The starting design is an 88-residue minibinder that lays two helices against a transcriptional repressor from Bacillales, or possibly one domain of that protein. All structures and binding effects described here are computed, and none has been measured.

Target sequence: MDDHIVSVTQQVKHLGKRLTIQRRAVLLLMLTTRKFYTAKDIYHALKNEMPNITLSTVYTSLRFFVKMGIFKEHVHHDSPNQFECVVTMDEIQLPEVI

Starting design: RAAIRRALLEEFAAFARMMREEGPDYSPEEFARNVREFLREFREDAQEQGAPEEDLDAFFGNPDLLRQVFRQYAGEEMARLFLEVMRQ

The predicted pose of the binder on its target:
């Protein structure tokens, strides 16, 4: 579990970004569940252990990982968008390209 | 420059749509907290992706534009509440 966080943190460092506690929690949840989720689903899953987390922070965290290519957003016309993790634990590695 | 503004507007519109679906369940304090955290994080993410500070100042410093987008996607009541948050 911690090894996956270190790999993503290194990936974020090369992009000049920081992996916040909230973003780490979203990533870990999505890596372990391997299902499609709305931002609301993830928010409710994290609220018990992170009572100060907001839906907005969950949403921006999801979009952050979509832009990195780690998650995929499935757009729906009449319902909330769903998110999935499209990498596995073994696929999260830091590219050597600078 | 127009492409940067359009991308920012599209991301903000997506937030407004989310708040339309979820926001009626929020207290005024919860609504304000969500709006403030989104705006802070949205600006930070745009900065990290290389958006010029001038473009960010113009976008985030235009509450009437942001209110209009919010009104279009989330309705009049929530747009009014959004503007109150912006004016604090």
């Amino acid at each position: 579990m911690d090894d996956h966080i270190v790999s993503v943190t290194q990936q974020v460092k090369h992009l000049g970004k920081r992996l916040t506690i909230q973003r780490r929690a979203v990533l870990l949840l999505m890596l372990t569940t391997r299902k499609f989720y709305t931002a609301k689903d993830i928010y409710h899953a994290l609220k018990n252990e992170m009572p100060n987390i907001t839906l907005s922070t969950v949403y921006t965290s999801l979009r952050f990982f979509v832009k990195m290519g780690i998650f995929k957003e499935h757009v729906h016309h009449d319902s909330p968008n769903q998110f999935e993790c499209v990498v596995t634990m073994d696929e999260i590695q830091l590219p050597e390209v600078i | 420059r127009a492409a940067i503004r359009r991308a920012l507007l599209e991301e903000f519109a997506a937030f407004a749509r989310m708040m339309r679906e979820e926001g009626p369940d929020y207290s005024p304090e919860e609504f304000a907290r969500n709006v403030r955290e989104f705006l802070r994080e949205f600006r930070e993410d745009a900065q990290e992706q290389g958006a010029p500070e001038e473009d960010l100042d113009a976008f985030f410093g235009n509450p009437d534009l942001l209110r209009q987008v919010f009104r279009q996607y989330a309705g009049e009541e929530m747009a009014r509440l959004f503007l109150e948050v912006m004016r604090q």

On the binder's first helix, M18 packs against target L55 and Y59, flanked by salt bridges from E11 to target R63 and from E22 to target K40. On the second, binder R33, N34, E37 and E41 hydrogen-bond along the target from N52 to T60, while binder F38 rests on target Y59 and T60. Each design is compared with the baseline, the best design so far, which is initially this one.

The first mutation, E41D, shortens a glutamate on the second helix that hydrogen-bonds to target T57 and T60. The change is computed to be about neutral and is not kept. Aspartate holds T60 but loses T57, suggesting that the latter contact is dispensable.

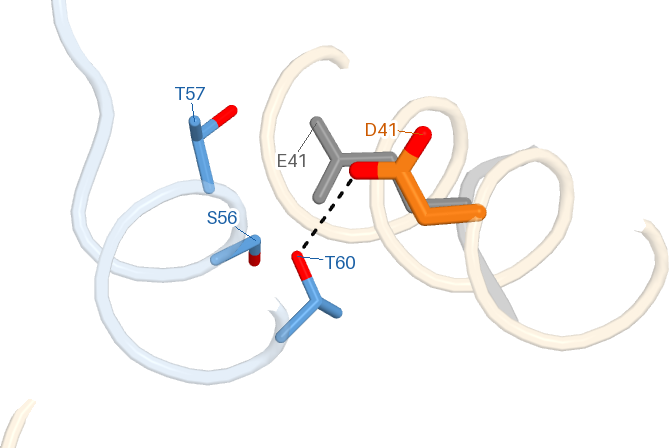
E41D beside target S56, T57 and T60, with the old side chain gray, the new one orange and target residues blue. Each close-up shows one of several predicted models, with close polar atoms joined by dashes; some don't hold up in repeat predictions, and the text doesn't count them.

Y26F removes the hydroxyl from a binder loop residue that only grazes target L55. The result is computed to be favorable, and this design becomes the baseline. Phenylalanine packs against L55, probably because a wholly nonpolar ring suits the leucine. Binder A14 also gains a backbone hydrogen bond to target Y59, although F38 loses its packing there.

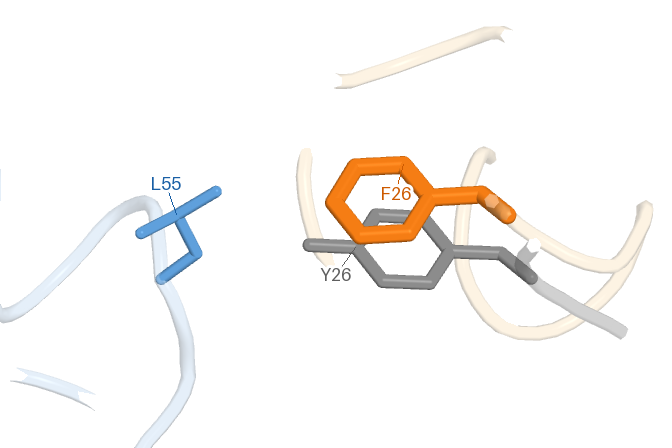
Y26F and target L55.

On the first helix, E11A truncates a glutamate that now pairs with both R63 and K67 of the target. This is computed to be unfavorable. Alanine hardly reaches R63, and the A14 backbone bond disappears. Losing an acid opposite two positive charges is the likely cost.

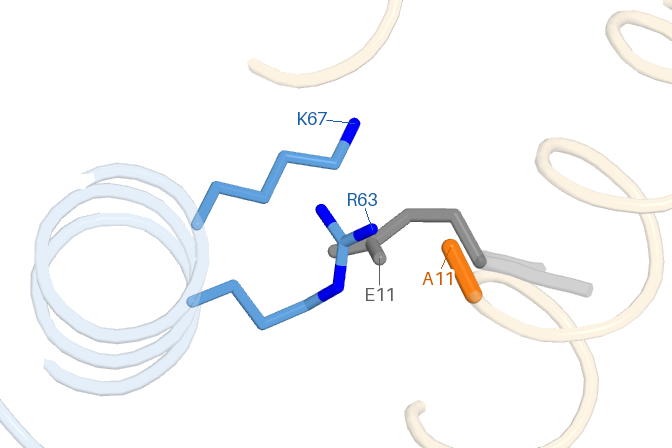
E11A with target R63 and K67.

In the binder loop, D25I replaces an aspartate that forms a salt bridge with target K40. The computed effect is unfavorable. Isoleucine finds no lasting contact, and the A14 bond is again lost. A hydrocarbon side chain cannot pair with lysine, which plausibly explains the decline.

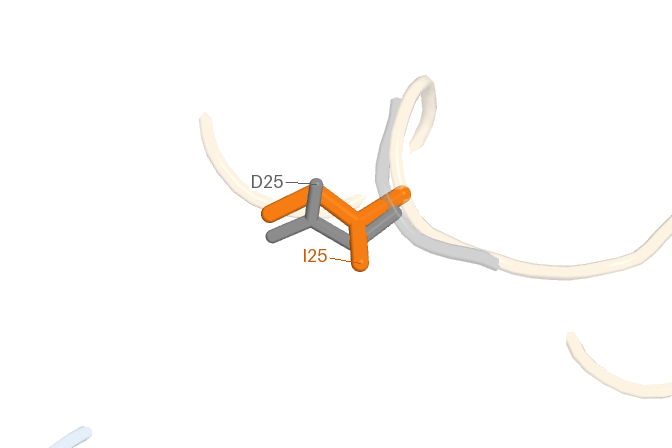
D25I, with the old binder laid onto the new pose and no target residue close enough to draw.

The next design combines E21Y and Q49E. Binder E21 lies against target P80, while Q49, on the second helix, brushes target K17 and K67. The pair is computed to be favorable, and both enter the baseline. Tyrosine spreads across target D78, S79 and P80 and hydrogen-bonds to the H77 backbone. Binder E49 and D45 both gain salt bridges to target R18. Broader loop coverage or better charge pairing could be responsible.

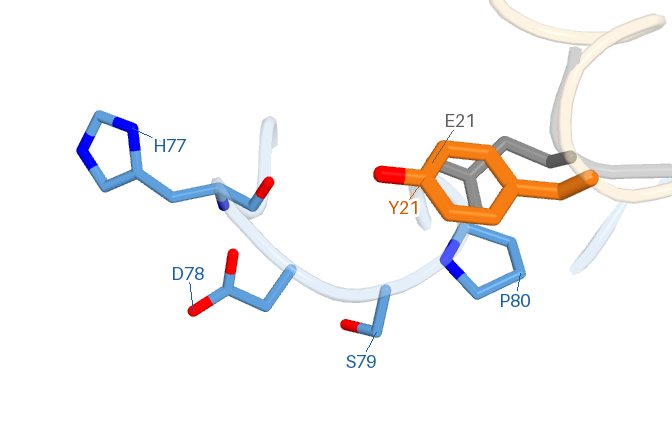
E21Y beside target H77, D78, S79 and P80.

D25E lengthens the loop aspartate that pairs with target K40. Little change is computed, so aspartate stays. Glutamate makes the same salt bridge; taken with the isoleucine result, this suggests that charge matters more here than length.

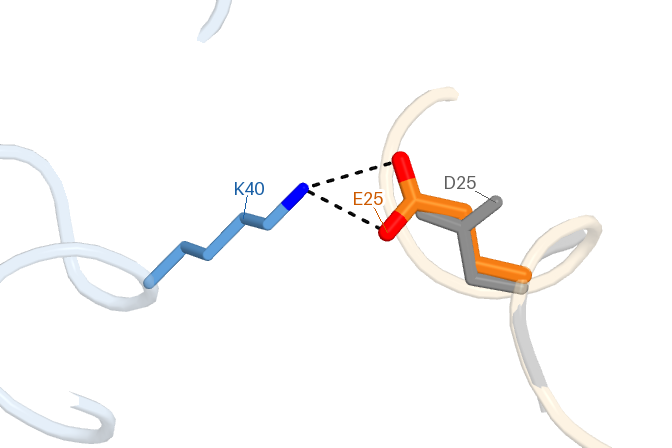
D25E and target K40.

Conversely, E11D shortens the glutamate bridging target R63 and K67. The substitution is computed to be unfavorable. Both salt bridges persist, so the contacts alone do not explain it. The longer side chain may reach its partners with better geometry.

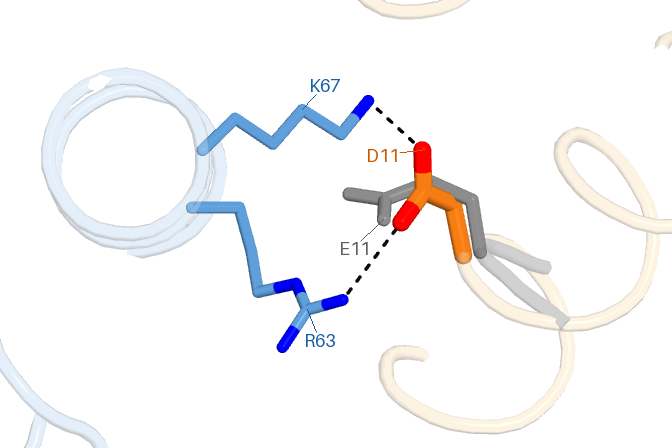
E11D with target R63 and K67.

Y21N, E22Y and E49Q are made together. In the baseline, Y21 covers the target's H77–P80 loop, E22 touches target L55 and pairs with K40, and E49 pairs with target R18. The combination is computed to be unfavorable. N21 has no stable partner, and Q49 only skims target K67. Y22 packs on target K40, L55 and P80 but carries no charge. The lost loop contact and two lost salt bridges may all contribute.

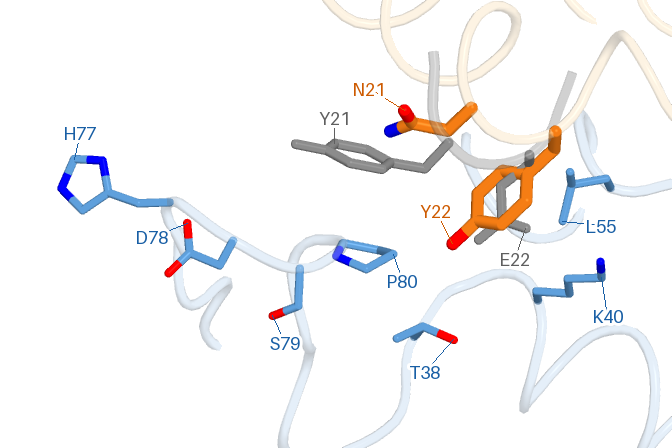
E22Y and Y21N among target T38, K40, L55 and H77 through P80.

F15Y adds a hydroxyl to a first-helix ring that packs on target Y59. Its computed effect is favorable, and it joins the baseline. Tyrosine retains that packing while also touching and hydrogen-bonding to target S56, and binder F38 regains Y59. The design improves despite losing the A14 backbone bond and the salt bridges of binder E22 and E49 to target K40 and R18. Unlike the hydroxyl at position 26, this one has a polar partner, which probably accounts for the gain.

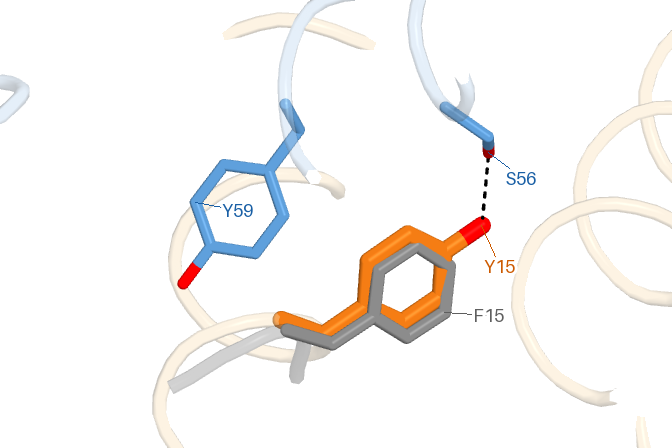
F15Y with target S56 and Y59.

On the second helix, N34F replaces an asparagine that hydrogen-bonds to the backbone of target L55 and S56 and to the S56 side chain. The mutation is computed to be strongly unfavorable. The ring packs on target L55, S56 and Y59, but the asparagine's hydrogen bonds vanish and the binder shifts. Binder Y15 loses its bond to S56, and M18 leaves L55. Asparagine apparently fixes the pose through directional bonds that nonpolar bulk cannot replace.

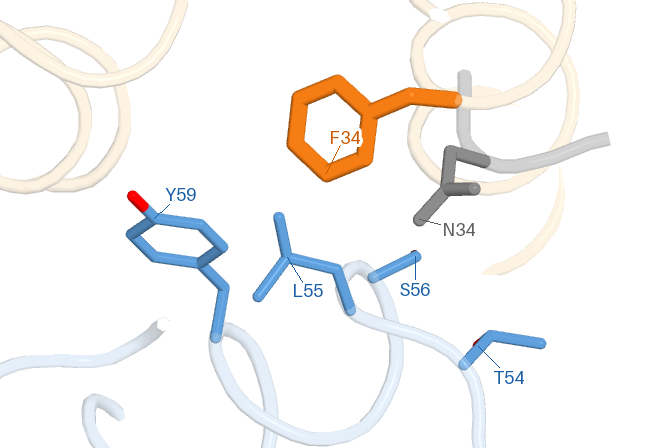
N34F against target T54, L55, S56 and Y59.

A7E places an acid at a first-helix position with no steady target contact. The design is computed to be essentially unchanged, and alanine is retained. Glutamate finds no partner either, so its charge presumably has little to act on.

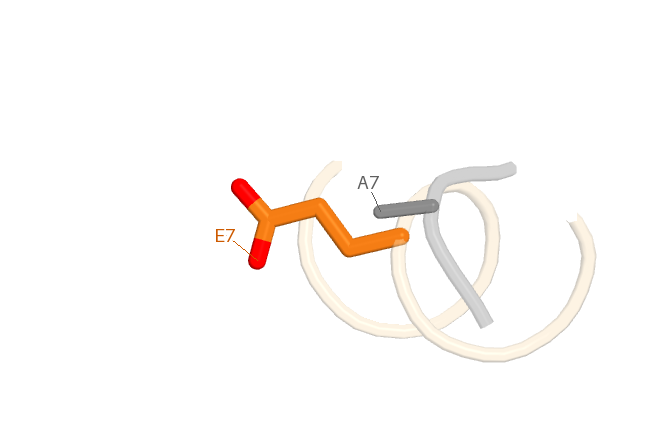
A7E, with no target residue near enough to be drawn.

Another design brings together A14G, G23A and E41D. Binder A14, on the first helix, only just meets target Y59; G23, in the loop, has no regular contact; and E41 bonds to target T57 and T60. Together the mutations are computed to be favorable, and all three are carried forward. G14 and Y15 now make backbone hydrogen bonds to Y59, A23 grazes target L55, and D41 keeps only T60. Binder M18 gains target A39, while E11 loses K67. Removing the methyl at 14 may let the helix approach Y59 more closely. E41D alone was neutral earlier, but no single mutation can be credited here.

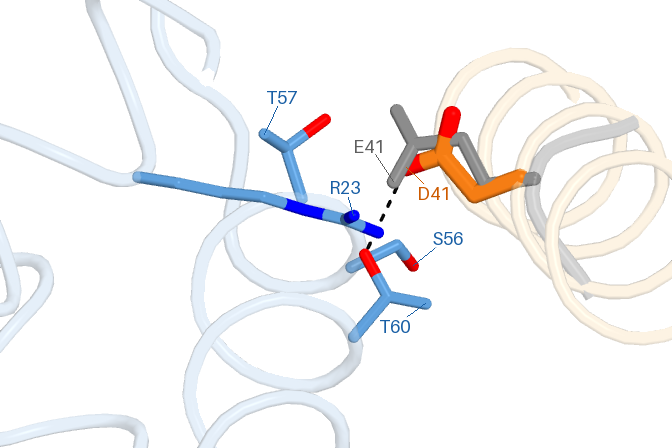
E41D near target R23, S56, T57 and T60.

Y21R exchanges the ring lying on target D78, S79 and P80 for a long, basic side chain. The computed outcome is about even, and tyrosine remains. Arginine packs on S79 and P80 and bonds to the backbone of target H76, H77 and S79. Meanwhile, binder R17 loses its bonds to target H76 and N81, so the gains and losses may cancel.

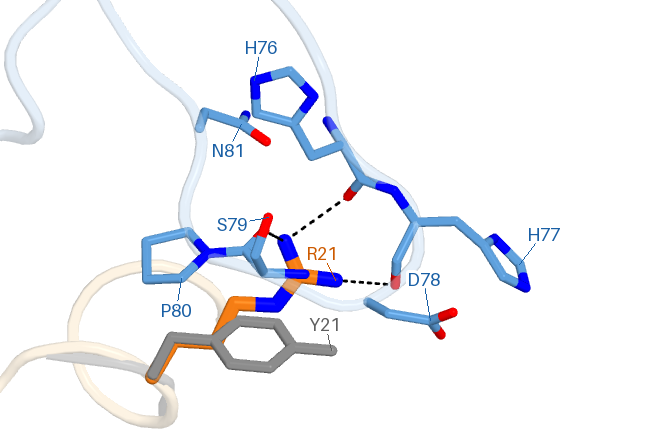
Y21R along the target loop from H76 to N81.

F38I and D45S alter two second-helix residues, a ring packed on target Y59 and T60 and an acid paired with target R18 and R23. The double mutation is computed to be unfavorable. Isoleucine touches target S56 and T60 but not Y59, and serine loses both salt bridges. Binder E49 also loses target K67, though E11 regains it. Reduced aromatic packing, the missing charge or both could be the cause.

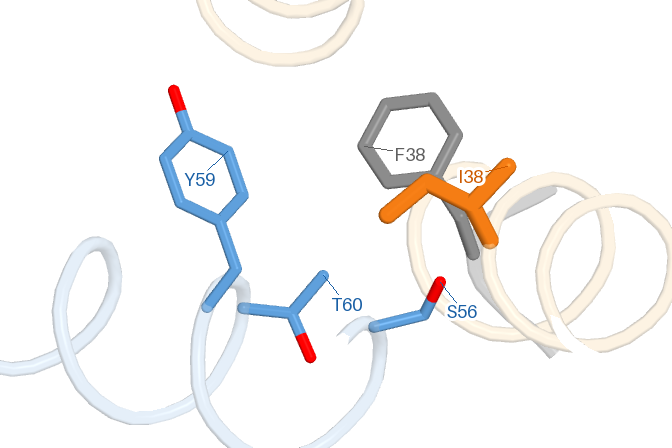
F38I with target S56, Y59 and T60.

R17H changes a first-helix arginine that hydrogen-bonds to target N81 and the backbone of H76, H77 and S79. No appreciable difference is computed, and arginine stays. Histidine keeps three of these bonding partners and packs on H77, so it seems an adequate substitute.

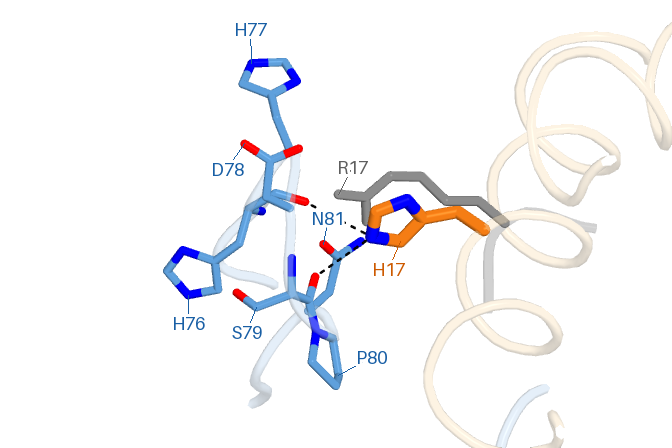
R17H beside target H76 through N81.

R40F puts a ring in place of a second-helix arginine that barely reaches target T57. This is computed to be neutral and is not adopted. Phenylalanine makes no sustained contact, consistent with a position at the margin of the interface.

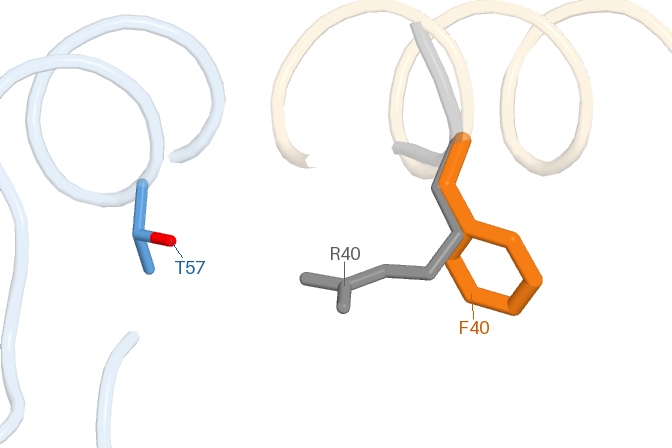
R40F and target T57.

The best design overall is therefore the baseline carrying A14G, F15Y, E21Y, G23A, Y26F, E41D and Q49E. It is computed to be far more favorable than the start, and its interface is predicted with confidence.

Final design: RAAIRRALLEEFAGYARMMRYEAPDFSPEEFARNVREFLRDFREDAQEEGAPEEDLDAFFGNPDLLRQVFRQYAGEEMARLFLEVMRQ

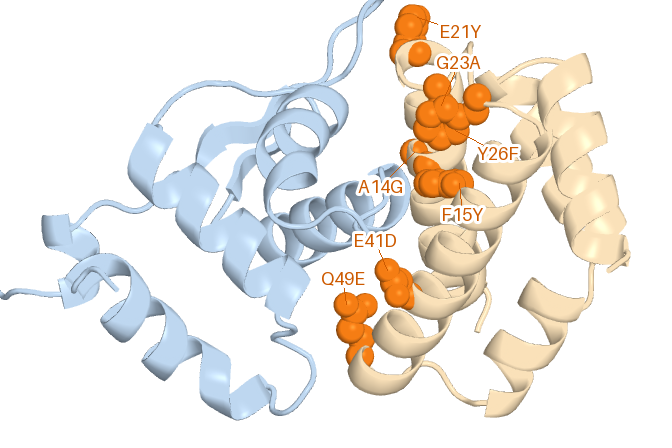
The final complex, with the target pale blue, the binder pale orange and side chains that differ from the start as orange spheres.

Against this target, the predictions favor a binder that combines hydrogen bonds and packing around target L55, S56 and Y59. Asparagine at binder position 34 and tyrosine at 15 supply the bonds, supported by R33, E37 and an acid at 41. Binder M18, F26 and F38 supply nonpolar packing, and glycine at 14 fits beside target Y59. The target's H76–N81 loop accepts arginine or histidine at binder 17 and tyrosine or arginine at 21.

Around this center, the predictions favor acids facing the target's basic residues: glutamate at binder 11 for R63 and either acid at 25 for K40. Acids at 22, 45 and 49 also appear useful, though they were changed only in combinations. Binder positions 7 and 40 offer little with the residues tried. The changes to avoid are shortening E11, removing the charge at 11 or 25 and, above all, trading the hydrogen bonds of N34 for a bulky nonpolar ring.